Q: The target is YbaK/proline--tRNA ligase associated domain protein from Thomasclavelia ramosa.

Target sequence: MDIYKFLTQLGIDYQKINHQSVSTVEEAMFINEQIDGVACKNLFLKSSDKQFFIYMMTVERRADLKYIAKQIGSKRLSFASDEELVELLKLIPGSVTPLGIINDNKRVKILIDRELRAQRLLIHPNINTATISITYDDLLLFINACGNEYLII

Starting nanobody, numbered sequentially along the chain: QVQLVESGGGLVQPGGSLRLSCAASGIFFEYYAVGWYRQAPGKQRELVARSSNGGNTNYADSVKGRFTISRDNDKSTVYLQMNSLKPEDTAVYYCNIDASALYDDDDRDSWGQGTQVTVSS

Co-folded model of the target and the binder:
């Protein structure tokens, strides 16, 4: 499904920048400085009993998967594979984004770090050659429209 | 599930050459930056060479002009051609899949077991 068309149909206003794919932190930082919003990292995770999550957090901290699992009452968390990313979200490595749930059959739960509330968020529009900026509230509107669950932690 | 296997290390005289190889499995190799690091006894691990998925390369100053990184995405393999070797190049060399730009998490990075390079007369 065309993510831009879907966002427009929901009335979500976004900023966009096109760029080459990135493979280093330095390249990512340069791109993120050109568009308004908080740089986010998006971790595609699975529990040992095969529940899937995208965890959204600030780039300034390292993820603590044990802490996250405790906060949500989940079994042990690990990173989902590249094959699982393509299968469930139709995304390639480097384009992990909550917007990929447009391709999901409501299996993936979105976990949002509370530090991201009330921010504009920088995320990929399902490709790693663009970055968009949307508000936190519009992200929630998108998730609700897709019907996936989310939790603020 | 990601596996990195280095080969090509050994003992060589000063001025000699070696070619290191690292075969990767369990990932979509072409989407990742890949690199070579080295660690001498009692030293911190240091970057030697990195190749982005877009073909950009970066080298430590101490190896510029002597070492060349290359990659073959079809074989999921990264190479380090090391020429004009010096005793100070003696170290364990590690292959690295750098996921930091993609996922920004050190736990996502993958390392091989290392291959010893020894440069001595």
């Amino acid at each position: 499904m065309d993510i831009y068309k879907f966002l427009t149909q929901l009335g979500i206003d976004y900023q966009k920048i096109n760029h080459q794919s990135v493979s280093t932190v330095e390249e990512a930082m340069f791109i993120n400085e050109q568009i308004d919003g908080v740089a986010c990292k998006n971790l595609f995770l699975k529990s040992s009993d095969k529940q899937f999550f995208i965890y959204m957090m600030t780039v300034e901290r390292r993820a603590d998967l044990k802490y996250i699992a405790k906060q949500i009452g989940s079994k042990r968390l690990s990173f989902a594979s590249d094959e699982e990313l393509v299968e469930l979200l139709k995304l390639i490595p480097g384009s992990v984004t909550p917007l990929g749930i447009i391709n999901d059959n409501k299996r993936v739960k979105i976990l949002i770090d509370r530090e991201l509330r009330a921010q504009r968020l920088l995320i990929h529009p399902n490709i790693n050659t663009a970055t968009i900026s949307i508000t936190y509230d519009d992200l929630l509107l998108f998730i609700n429209a897709c019907g996936n669950e989310y939790l603020i932690i | 599930q990601v596996q990195l296997v280095e080969s090509g290390g050994g003992l060589v005289q000063p001025g000699g050459s070696l070619r290191l190889s690292c075969a990767a499995s369990g990932i979509f190799f072409e989407y990742y930056a890949v690199g070579w690091y080295r660690q001498a006894p009692g030293k911190q691990r240091e970057l030697v060479a990195r190749s982005s998925n877009g073909g950009n390369t970066n080298y430590a100053d101490s190896v510029k002009g002597r070492f060349t990184i290359s990659r073959d995405n079809d074989k999921s393999t990264v190479y380090l051609q090391m020429n004009s070797l010096k005793p100070e190049d003696t170290a364990v060399y590690y292959c690295n899949i750098d996921a930091s730009a993609l996922y920004d998490d050190d736990d996502r990075d993958s390392w091989g077991q290392g291959t010893q390079v020894t440069v001595s007369s």

A: All structures and binding outcomes here are computational predictions, and none has been measured.

Q: What do A101S and D104L do in the nanobody's CDR3?

A: This variant ranks better and becomes the working design. Residue 101 moves from target S23 and T24 to G94, while residue 104 gives up its backbone hydrogen bond to target K41 and only grazes N42. The pose shifts, bringing binder Y103 against target A28 and A39. Shedding a charge may help, but neither mutation can be credited alone.

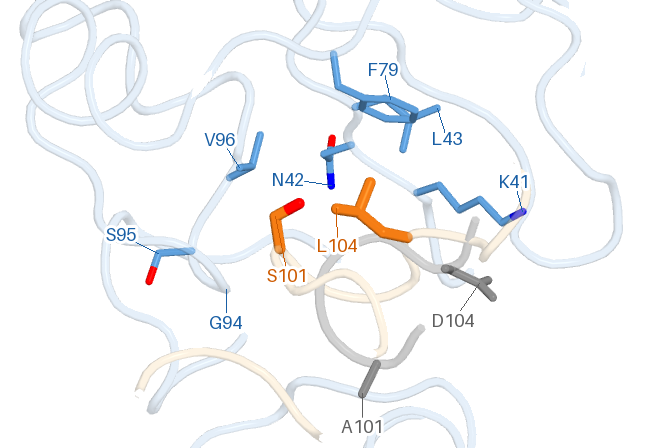
D104L and A101S near target K41, N42 and G94, with old side chains gray, new ones orange and target residues blue. These views use one predicted model apiece and draw its polar contacts as dashes; the text goes by what most predictions agree on, which may be fewer bonds.

Q: What about S52N in CDR2 with A99I in CDR3?

A: The pair is predicted to improve binding, and both are kept. Residue 52, previously without a steady contact, now brushes target S23; residue 99 has none before or after. As the pose adjusts, binder Y103 trades target A28 and A39 for P93, and binder L102 settles against P93 and G94. The benefit may therefore be indirect, through how CDR3 sits.

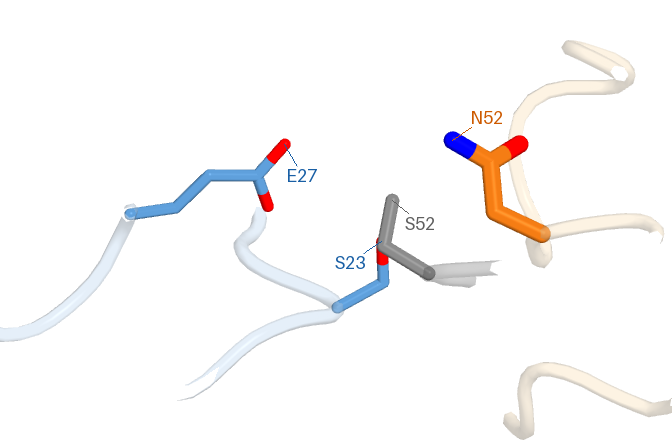
S52N beside target S23 and E27.

Q: And N56S, in CDR2?

A: The ranking is essentially unchanged, so N56 stays. Neither polar side chain holds a steady contact with the target.

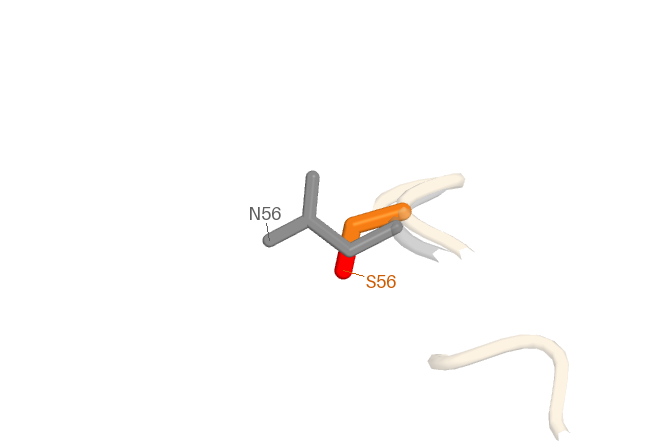
N56S, with no target residue close enough to draw.

Q: How does I27F in CDR1 fare alongside S101D?

A: It ranks worse. Either residue at 27 only skims target D82. Binder S101, by now resting on target T24, becomes an aspartate that hardly reaches G94. The pose shifts, and binder L102 and Y103 both leave target P93. A charge beside this largely nonpolar patch could be responsible, though I27F may contribute.

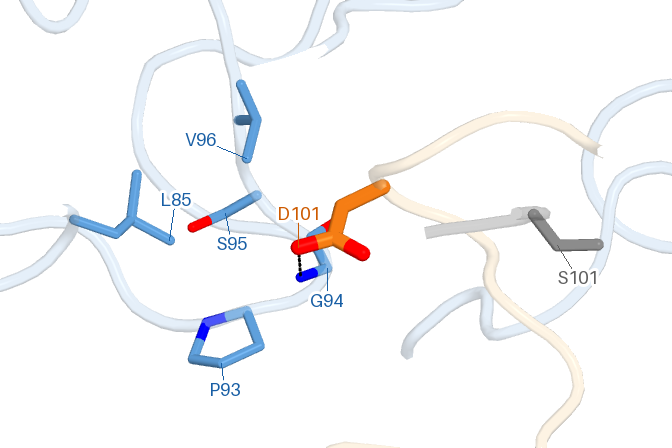
S101D near target P93, G94 and V96, with the old binder laid onto the new pose.

Q: Suppose Y32T in CDR1 is paired with D107E in CDR3?

A: The variant ranks far worse, with no reliable pose. In the working design, Y32 hydrogen-bonds to target D82 and lies against P93, while binder D107 forms a salt bridge with target R62. Threonine lacks tyrosine's reach, and glutamate keeps the charge but lengthens the side chain. Either could be at fault.

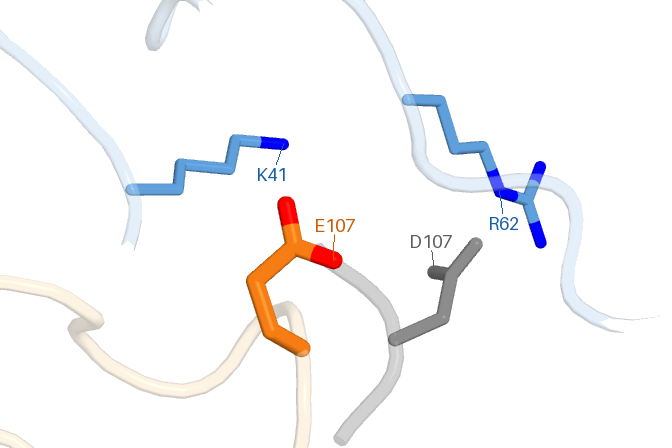
D107E near target K41 and R62, with the variant laid onto the earlier pose.

Q: What happens with L104F and D107K?

A: Together they are predicted to impair binding. Binder L104, which now sits against target V25 and A28, becomes a phenylalanine lying on K41. Reversing the charge at 107 swaps the salt bridge to target R62 for one to D82. The pose shifts, and binder L102 and Y103 lose target P93. New charge pairs apparently do not make up for the lost packing.

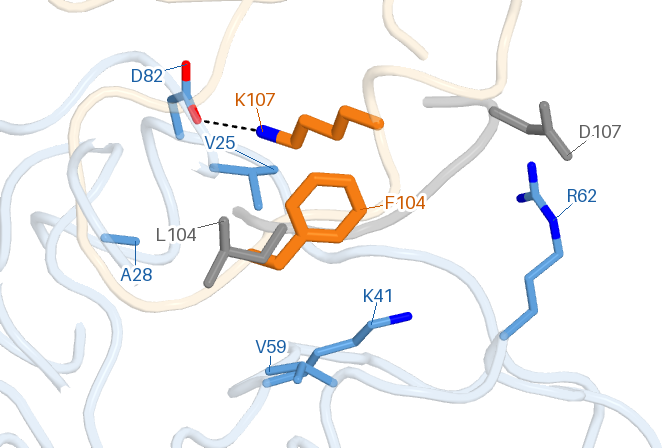
L104F and D107K among target V25, A28, K41, R62 and D82.

Q: In CDR1, what about Y31R with Y32F?

A: This ranks far worse, and the complex cannot be modelled with confidence. Binder Y31 normally covers target I92 and P93, a nonpolar surface that probably suits a ring better than a charge. Phenylalanine at 32 keeps the ring but lacks the hydroxyl for hydrogen bonding to target D82. Their effects cannot be separated.

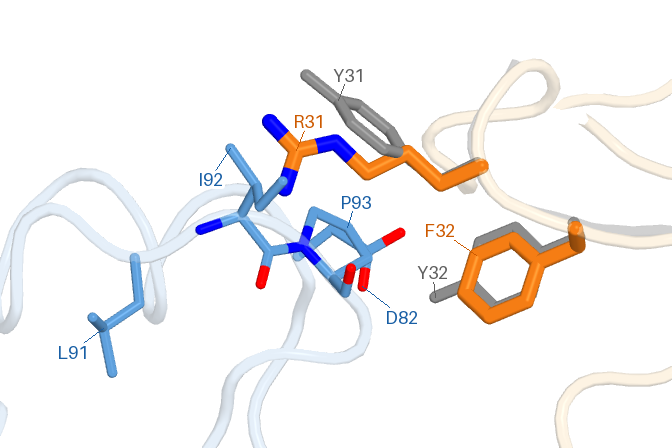
Y31R and Y32F near target D82, I92 and P93, with the variant laid onto the earlier pose.

Q: And Y31Q with Y32E?

A: Again the ranking is far worse, without a dependable pose. Both rings that lay on target P93 are gone, and glutamate would put a negative charge near target D82. The results suggest that the tyrosine pair matters, although neither is changed on its own.

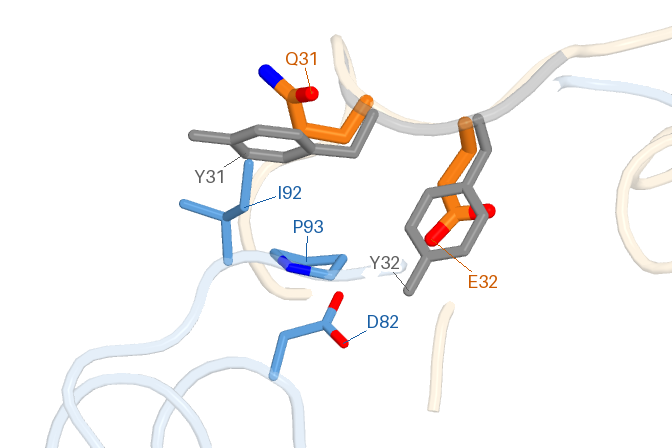
Y31Q and Y32E near target D82, I92 and P93, with the variant laid onto the earlier pose.

Q: What do F28D in CDR1 and D98A in CDR3 give?

A: They are predicted to impair binding severely, and no convincing pose emerges. Binder F28 nestles against target D82, E83, V86 and P93, with a backbone hydrogen bond to D82. Aspartate would remove that ring and set a negative charge beside acidic residues. Binder D98 only grazes target S23, making F28D the likelier cause, though D98 could help shape its loop.

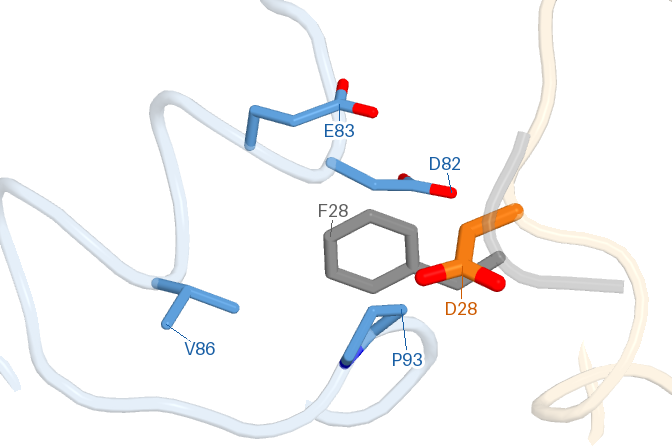
F28D with target D82, E83, V86 and P93.

Q: How about R108W alone, in CDR3?

A: It ranks far worse. Tryptophan lies against target F79 just as arginine does, but the nanobody adopts a different pose. That shared contact does not explain the drop; arginine's charge or flexibility may support the loop's arrangement.

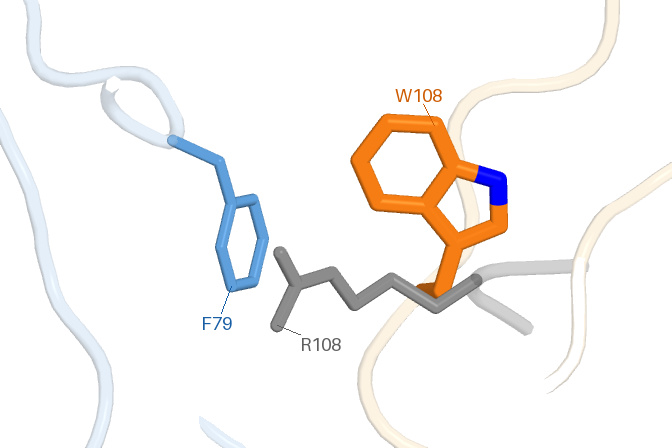
R108W beside target F79.

Q: What does G54R do in CDR2?

A: Binding is predicted to improve, and R54 joins the working design. Glycine has no steady contact here. Arginine reaches along target Q20, hydrogen-bonds to S23 and the backbone of S21, and forms a salt bridge with E27. A long, positive hydrogen-bond donor seems well matched to this polar stretch. Binder N53 also gains packing on target S23, and binder D105 on target K41.

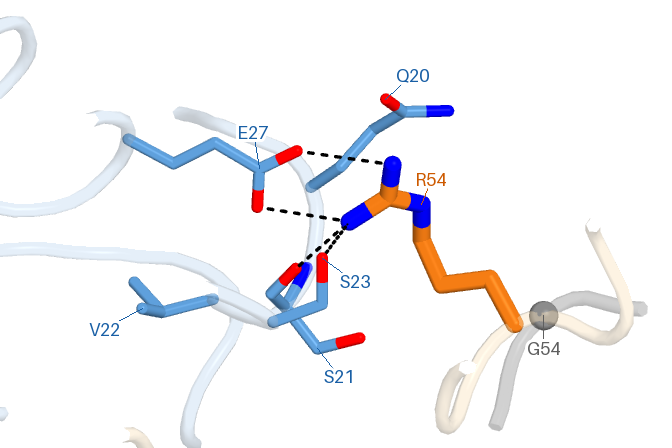
G54R with target Q20, S21, S23 and E27.

Q: And L102I?

A: That variant ranks worse. Leucine contacts target P93 and G94, whereas isoleucine keeps only G94. Binder D105 also loses its salt bridge to target K41. The side chains are equal in size, so branching nearer the backbone probably spoils the fit.

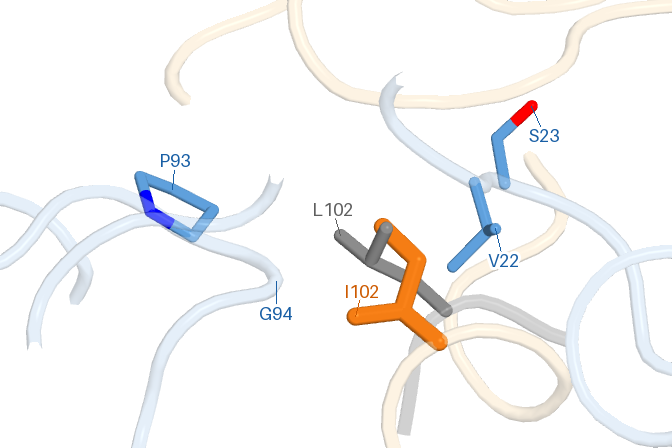
L102I near target P93 and G94.

Q: What about F28M?

A: Methionine is predicted to impair binding. It keeps the backbone hydrogen bond to target D82 and touches the same residues as phenylalanine, so the contacts offer no explanation. A flat, rigid ring may simply fill the site better than a flexible chain.

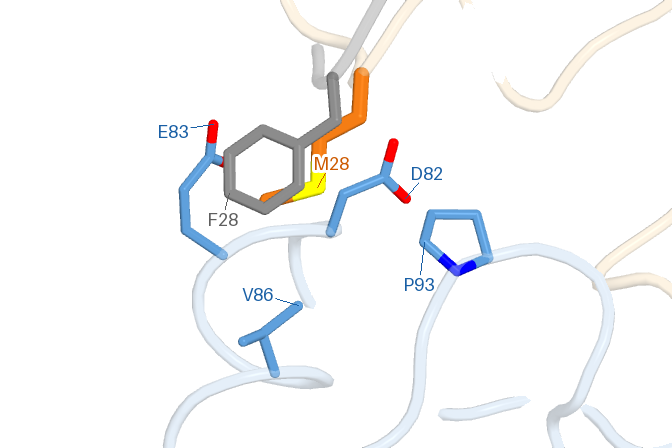
F28M against target D82, E83, V86 and P93.

Q: How does L102Y fare?

A: It ranks worse. Residue 102 leaves target P93 and G94 for H124, and the pose shifts. Binder S101 loses target T24, while binder L104 loses target V59. The larger side chain seems unable to occupy leucine's place.

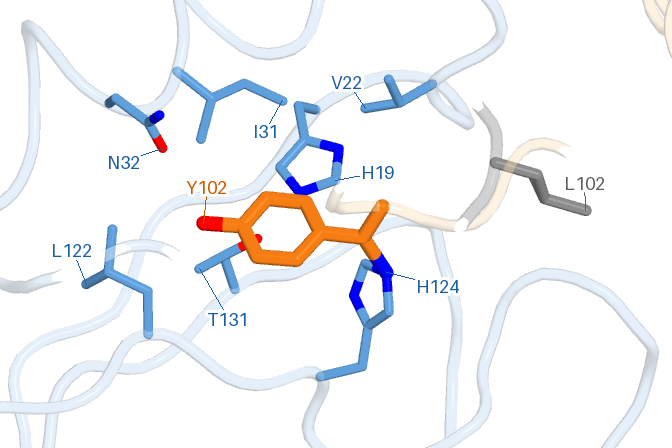
L102Y near target L122, H124 and T131, with the old binder laid onto the new pose.

Q: And L102F together with N52T?

A: The prediction is again impaired binding. Threonine at 52 touches target S23, as asparagine does. Phenylalanine abandons target P93 and G94 for a broad patch of N32, A39, L122, H124 and T131. In the shifted pose, binder F28 loses target V86 and binder S101 loses T24. N52T may play a part, but the resemblance to L102Y suggests that a ring here displaces the loop, however much new surface it finds.

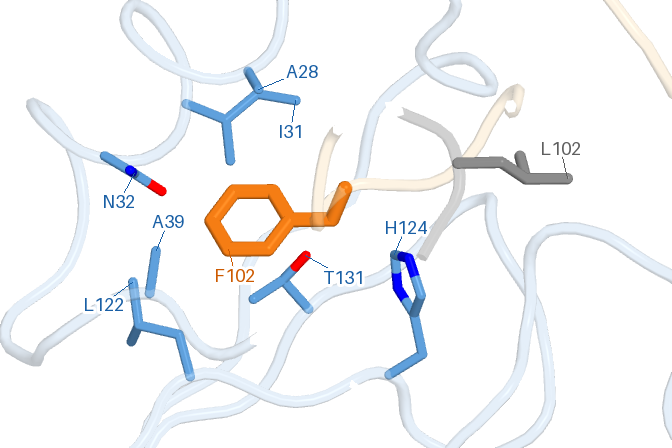
L102F near target N32, A39, L122 and H124, with the old binder laid onto the new pose.

Q: What comes of F28I with R108K?

A: The combination ranks far worse. Isoleucine retains target D82 and P93 but misses E83 and V86. Lysine preserves the charge at 108 yet has no steady contact with target F79 or anything else. The pose shifts, pulling binder L102 off target P93 and G94. Each mutation removes a flat group that can pack, so both may contribute.

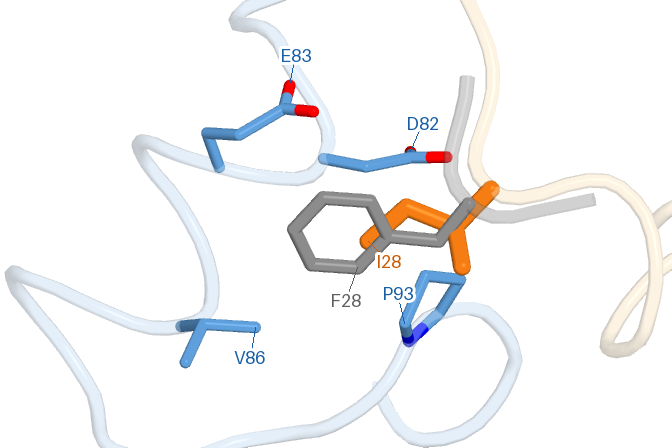
F28I with target D82, E83, V86 and P93.

Q: What does L104D do?

A: Restoring the original aspartate is predicted to impair binding. Leucine lies against target V25, A28 and V59, while aspartate merely brushes G94 and V96. The pose shifts, and binder L102 again leaves target P93 and G94. This single mutation supports the inference that a nonpolar side chain at 104 helps seat CDR3.

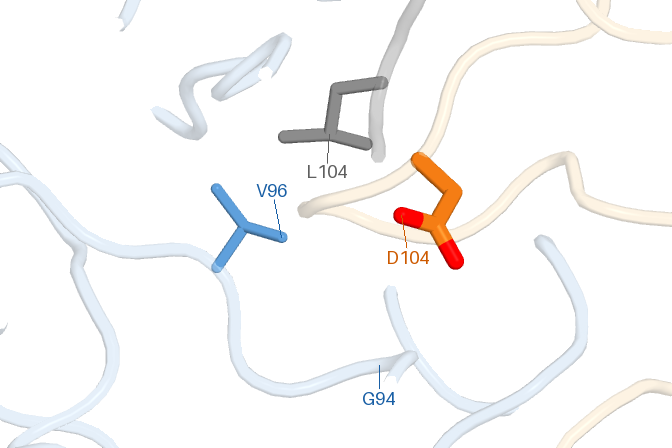
L104D near target G94 and V96, with the old binder laid onto the new pose.

Q: Which design is best overall?

A: The one carrying S52N, G54R, A99I, A101S and D104L. It ranks far better than the start, and its predicted interface is moderately confident.

Final sequence: QVQLVESGGGLVQPGGSLRLSCAASGIFFEYYAVGWYRQAPGKQRELVARSNNRGNTNYADSVKGRFTISRDNDKSTVYLQMNSLKPEDTAVYYCNIDISSLYLDDDRDSWGQGTQVTVSS

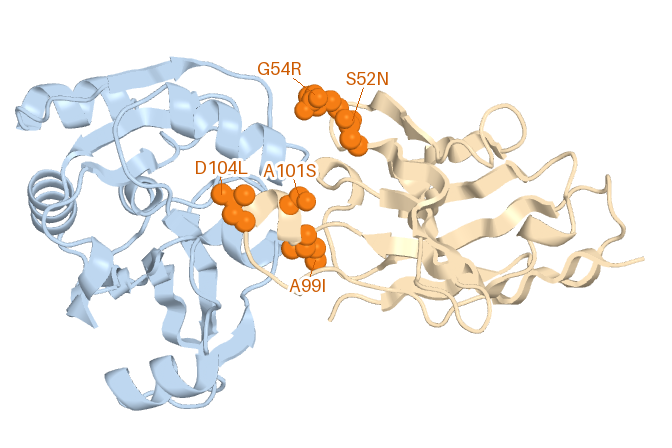
The final complex, with the target pale blue, the binder pale orange and the side chains that differ from the start as orange spheres.

Q: What does this target want from a binder?

A: The predictions favor close packing around target P93 and G94, supplied by binder F28, Y31, Y32, L102 and Y103, with F28 and Y32 also hydrogen-bonding to target D82. They prefer phenylalanine at 28 and leucine at both 102 and 104, the latter facing target V25, A28 and V59. Support for the tyrosines at 31 and 32 comes only from combined mutations.

Among the binder's charged residues, they favor arginine at 54 for target S21, S23 and E27, and arginine at 108 against target F79. The best model also pairs binder D105 and D107 with target K41 and R62.

They disfavor removing the CDR1 rings, placing isoleucine or a ring at 102, aspartate at 104 or tryptophan at 108. New contacts elsewhere do not appear to compensate when CDR3 slips off target P93 and G94.